How does a small protein grip a patch made largely of methionine, valine and proline? That was the chemical problem posed by this site on CheW, a chemotaxis protein from Pseudomonadota. Such side chains offer no hydrogen bonds to steer a partner, and the polar groups around them have to be satisfied or left in water. Every structure here was modelled, and every change in binding was read from a prediction of the interface, with nothing measured.

The target sequence was: MSASAVMSGTFEPPLQVEEPLQYLTFLAAQEMYAVNTLSVREIIEYNQVTSVPMMPAFLRGVINLRGSVVPVVDLKARFGQGTTVLGSRTCIVILEAAKEGESQVLGVVVDSVSEVIEILDADIKPAPAFGNHIRTDFIRGMTKVRGDFVTLLQIEHVLCVDEMAGLMKV

The starting design, a 74-residue minibinder, was: RSNKERIRELAPRYPEFMRKIAEKVADELDEDDNLDVDDVQELIAREFKKKGGSFADFMAHLQFMYELKQAANQ

Structure prediction before any mutation:
């Protein structure tokens, strides 16, 4: 019997190549978080942010980014953990998320930016149903990097414009 | 230059929702009011909050508030 008669030379399982995605890691409220680098437009040093009255506490204000006004979210405050204390490593991470075919650009204040790492999707574990330090709907998943937990953010929920607009209403 | 004049110079550049809010506040200011820009921004924000709006209205509001603050600092 030839090899063709057993499984036919036509069987070749597809090569399953799982490419790692790149993530930007950063510190907020003394914990490590990450976002997909495809959402990151740029990282700038924290500088003057123009406050706007009657905004939610987590909206630190706005910046002018090359002629466009960009809202700046204090990520620690968004997590309900107080306001970020400004330091020499404080950054604004400019993020872009698509929603219903529209691009939304916002900045987030973080304590410091760490590194870009590669994470295989298979290494991402679901968040527990309970006991998270932040809202569960903010969590895409969790992984370990060199023994430390890193929480991957669901950035569309963290930067939800409808919640921001709803908080403007009485 | 007064905050009333700044608002009247900026407001025509904005869509109707934000423009009408800004003009309403400007019409309520006296010509010789000594309010600083932060107080005027608060009046505008209160009026915006009463009406509510779309995301596009919210972004126009932020743009207006930024430009008003910059104009006052010149």

The binder's helix 3 lay along the target's P53 and M54 and reached toward M168. Helix 4 ran across the target from V161, past M55, P71 and V62, to T50. Each step was made on the running best and compared with it.

We begin in helix 3 with A45E, which decreased predicted affinity. The alanine had rested against the target's P53 and M54, and the glutamate kept only M54. Although the binder gained contacts elsewhere, a carboxylate was probably a poor match for this nonpolar loop.

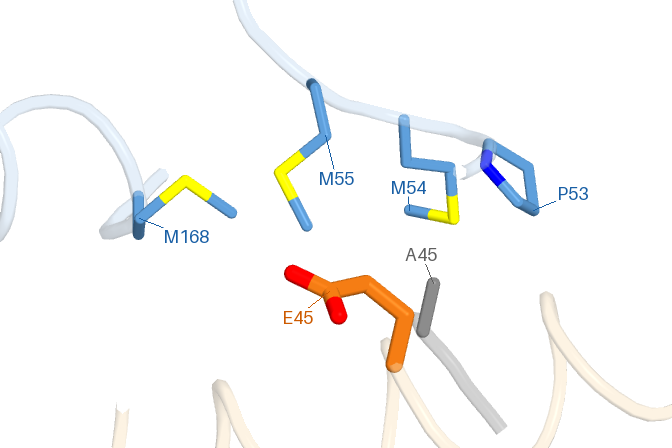
A45E near target P53, M54, M55 and M168, with the old side chain gray, the new one orange and the target's residues blue. These views use one predicted model apiece and draw its polar contacts as dashes; only those that persist from model to model count as bonds in the text.

Step 2 combined Q41Y, K49Q and K69R, and was computed to be strongly unfavorable. The original residues had met the target at P53, the M168 to V170 stretch, and T50, respectively. The variant could not be placed reliably, so there were no new contacts to explain the loss.

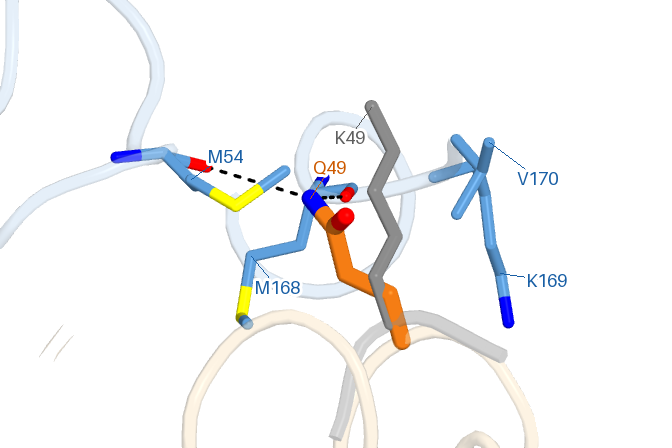
K49Q with target M54, M168, K169 and V170.

With A56R, in helix 4, predicted affinity increased, and this became the running best. The alanine had made no consistent contact, whereas the arginine grazed the target's E102. The binder's K49 also gained a hydrogen bond to the target's G166 backbone. Attraction between opposite charges may have helped, though the direct contact was marginal.

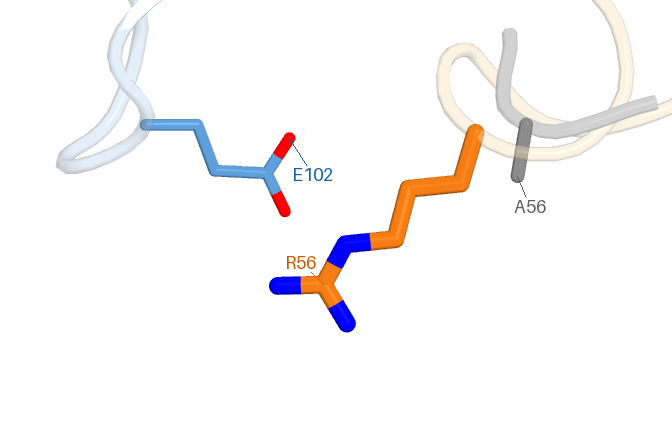
A56R with target E102.

Step 4 brought F55H, F58M and Q63Y, and a large decrease in predicted affinity. The histidine hydrogen-bonded to the target's Q104, and the tyrosine to its G67 backbone. But the methionine missed target M164, which F58 had reached, and binder K49 lost its bond to G166. New hydrogen bonds evidently did not guarantee a better interface.

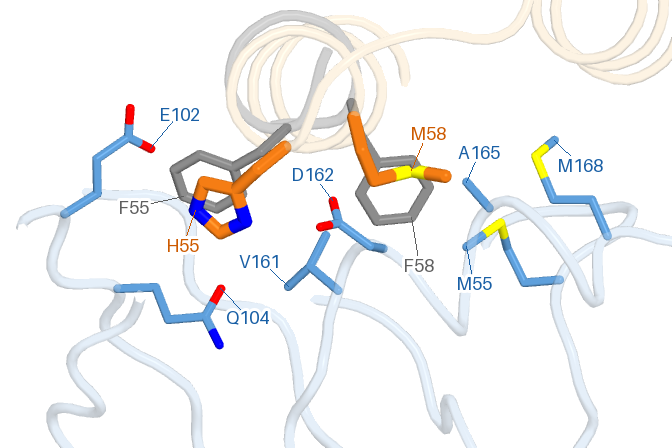
F58M and F55H with target M55, Q104, V161, D162, A165 and M168.

K49L, R56M and K69N together were computed to be unfavorable. Leucine kept the target's M168 but lost V170 and could not donate the side-chain hydrogen bond to G166. Methionine gave up the approach to target E102, while asparagine still met T50. Either of the first two losses could have mattered.

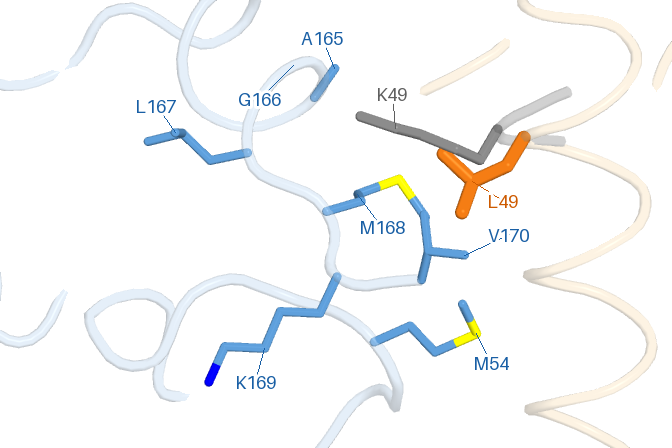
K49L with target M54, G166, M168 and V170.

Predicted affinity also fell in step 6, with D38T, A45Y and M65F. The threonine settled against the target's P53, the tyrosine reached M55 as well as M54, and the phenylalanine kept V52 and P53. Meanwhile, binder R46 lost target M54, and binder K49 lost G166 and V170. Bulk at position 45 may have displaced its neighbors.

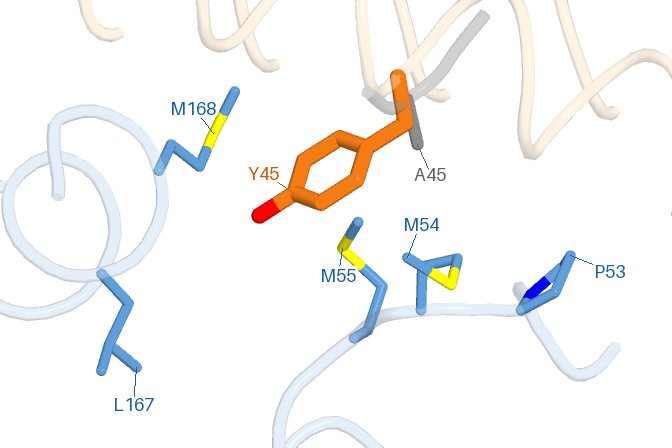
A45Y with target P53, M54, M55 and M168.

Step 7, F58I with M65Y and Q70H, left predicted affinity essentially unchanged and was not kept. Isoleucine held the target's A165 and M168 but let go of M55, V161 and M164, and the histidine remained peripheral. The tyrosine and binder Q41 formed hydrogen bonds to the target backbone at S51 and P53, respectively, perhaps offsetting the lost packing.

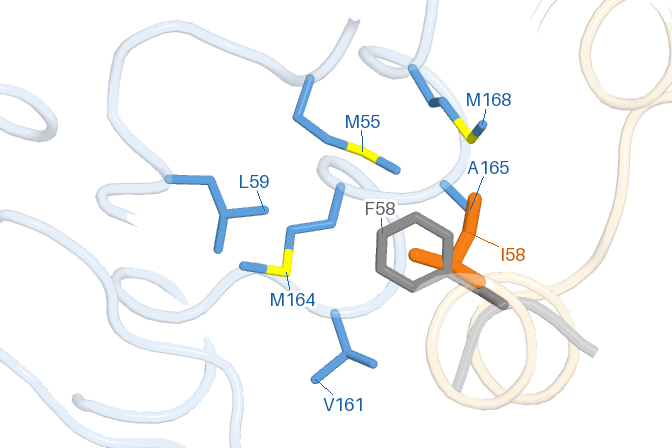
F58I with target M55, V161, M164, A165 and M168.

Next came R56E, M65L and Y66H, a set computed to be highly unfavorable. No dependable bound arrangement emerged, so we can reason only from the old contacts. Y66 had spanned the target's T50, V62, N64 and V69, a wide area for a histidine, and R56E put a negative charge near target E102.

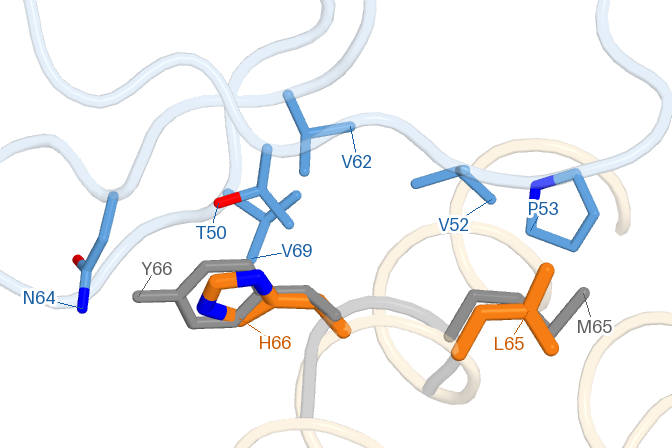
Y66H and M65L with target T50, V52, P53, V62, N64 and V69.

Step 9 introduced N3H, D38E and H61F, and predicted affinity rose, giving a new running best. Position 3 stayed off the interface. The longer glutamate lay against the target's P53, and phenylalanine made firm contact with M55 and M168, which histidine had only brushed. A nonpolar ring between flexible methionines is an appealing explanation, but it was never tested alone.

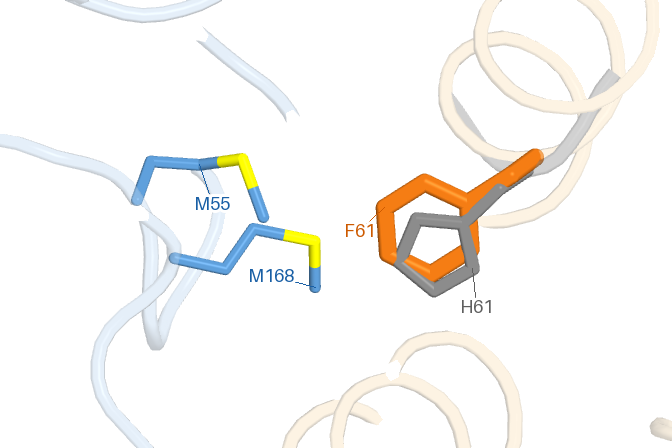
H61F with target M55 and M168.

Pairing E42R with L62T sharply decreased predicted affinity. The arginine retained the target's M54 and added P53. Leucine had sat among target V52, V62 and P71, and threonine lost these, touching M55 instead. A shorter, polar side chain probably left that hydrophobic hollow underfilled.

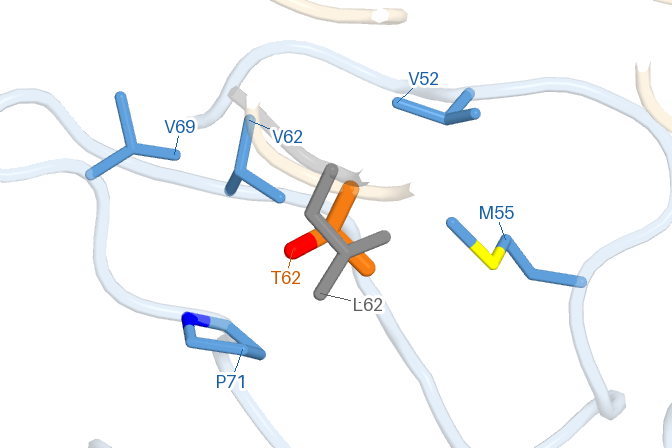
L62T with target V52, M55, V62 and P71.

In step 11, E38D, Q41L and R56E were computed to be unfavorable. Leucine preserved the contact with the target's P53, but the shortened aspartate lost it. In the running best, R56 now formed a salt bridge with target E102, and reversing its charge removed that pairing, a plausible part of the cost.

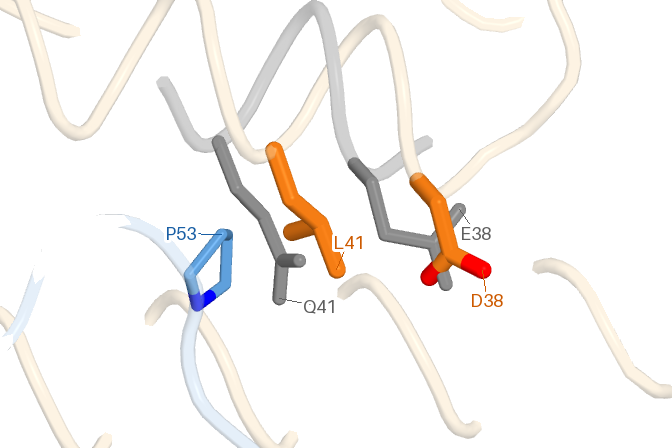
Q41L and E38D with target P53.

E42M with L62I produced a steep drop in predicted affinity. Methionine met the target's P53 and M54, while isoleucine kept V62 but lost V52 and P71. Isoleucine is as greasy as leucine, yet it branches close to the backbone, as threonine does. Shape therefore seemed important at position 62, although both of its variants also changed position 42.

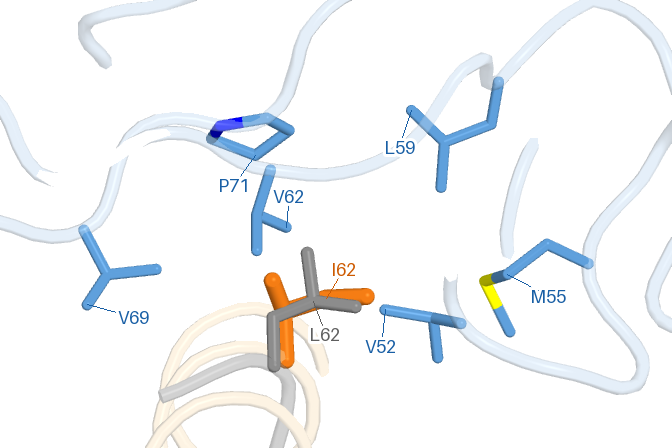
L62I with target V52, V62 and P71.

Step 13, F55R with Q63N, was computed to be favorable and was carried forward. The phenylalanine had lain against the target's E102, Q104 and V161. Arginine kept V161 and formed salt bridges with E100, E102 and D162, despite the target's positive K99 nearby, while binder R56 lost its bridge to E102. The asparagine simply kept target V69, so charge matching at position 55 was the likelier cause.

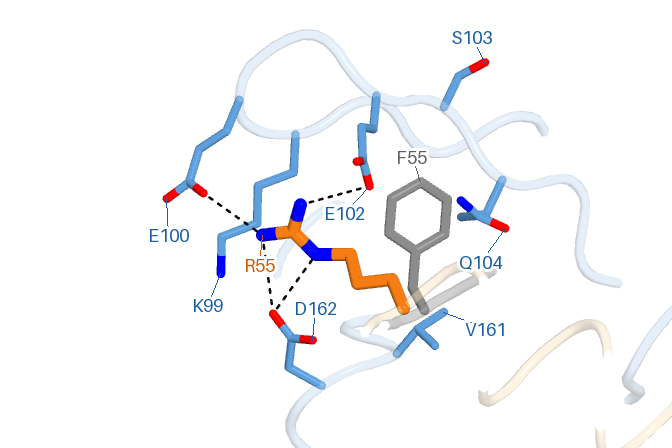
F55R with target K99, E100, E102, V161 and D162.

R55K on its own made no appreciable difference to predicted affinity, and the arginine stayed. Lysine bridged only to the target's E102, lay against Q104 and V161, and avoided the close approach to K99. A long, positive side chain apparently sufficed, even without arginine's wider network.

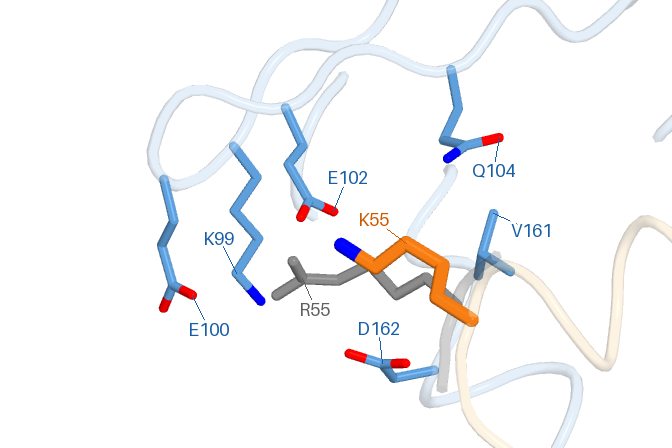
R55K with target K99, E100, E102, Q104, V161 and D162.

For R55N, F58V and M59T, the computed effect was very unfavorable. Asparagine kept the target's V161 but made no salt bridges, and valine lost the whole hydrophobic patch that F58 had covered. Threonine traded target P71 and V161 for a hydrogen bond to Q104. Charge and packing went together, so their costs could not be separated.

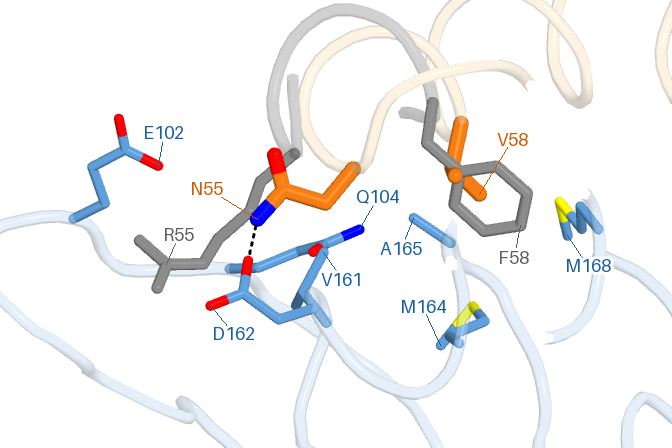
R55N and F58V with target E102, V161, D162, M164, A165 and M168.

Step 16 made Y66L and K69S, and predicted affinity decreased. Leucine reached the same target residues as tyrosine, while serine only skimmed T50, where lysine had rested. Smaller side chains may have buried less surface, though contacts also shifted farther away, where binder R55 lost its bridge to target E100.

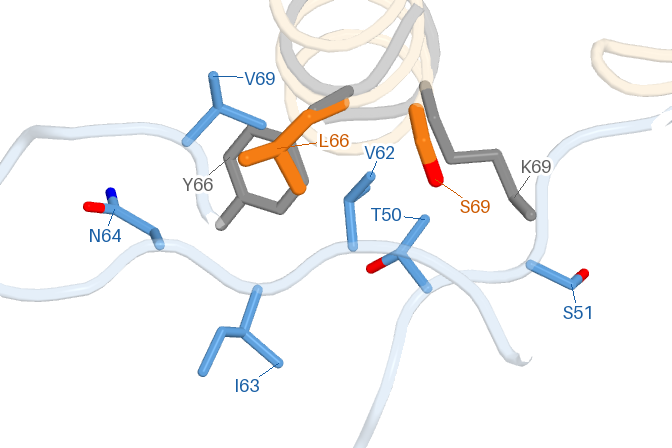
Y66L and K69S with target T50, V62, N64 and V69.

E38Y was computed to be roughly neutral and was not adopted. The glutamate's contact with the target's P53 had become faint in the running best, and tyrosine made a fuller one. Rings often sit well against proline, but binder R46 and K49 both lost target V170, which may have cancelled any gain.

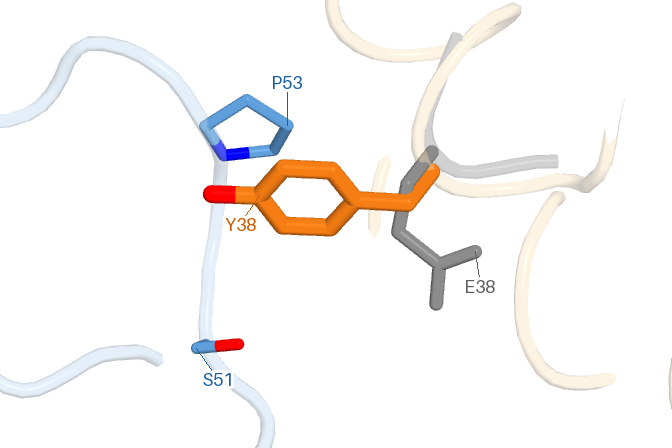
E38Y with target S51 and P53.

The best design overall was thus the one from step 13, carrying N3H, D38E, F55R, A56R, H61F and Q63N. Its interface was modelled with confidence, and its predicted affinity was far above that of the starting design.

Its sequence was: RSHKERIRELAPRYPEFMRKIAEKVADELDEDDNLDVEDVQELIAREFKKKGGSRRDFMAFLNFMYELKQAANQ

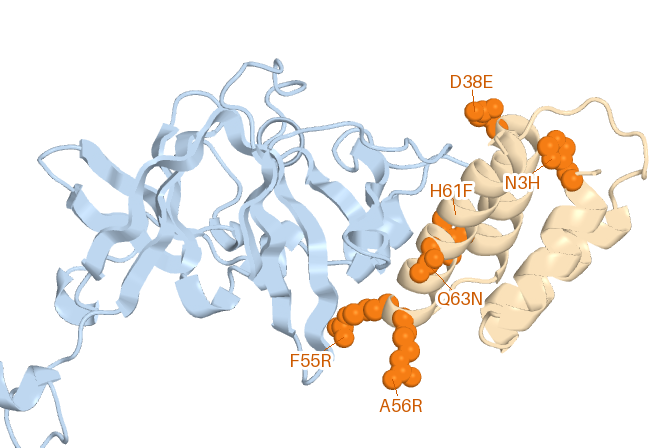
The final complex, with the target pale blue, the binder pale orange and the side chains that differ from the start as orange spheres.

So what did this target want? The predictions favored a hydrophobic center on the binder's helix 4. That meant leucine at 62 against target V52, V62 and P71, methionine at 59 against P71 and V161, and phenylalanines at 58 and 61 against M55 and M168, although isoleucine at 58 was tolerated in one combination. They also favored keeping binder Y66 and K69 at the end of the site near target T50.

At the acidic rim formed by target E100, E102 and D162, the predictions favored positive charge, with arginine or lysine at binder position 55 and arginine at 56. On helix 3, they favored a small alanine at 45 beside target M54, and lysine at 49 to reach the G166 backbone.

The things to avoid were glutamate at 45 or 56, threonine or isoleucine at 62, and trading hydrophobic coverage for isolated hydrogen bonds. Many of those lessons came from combined mutations, so they remain inferences about what the predictions favored.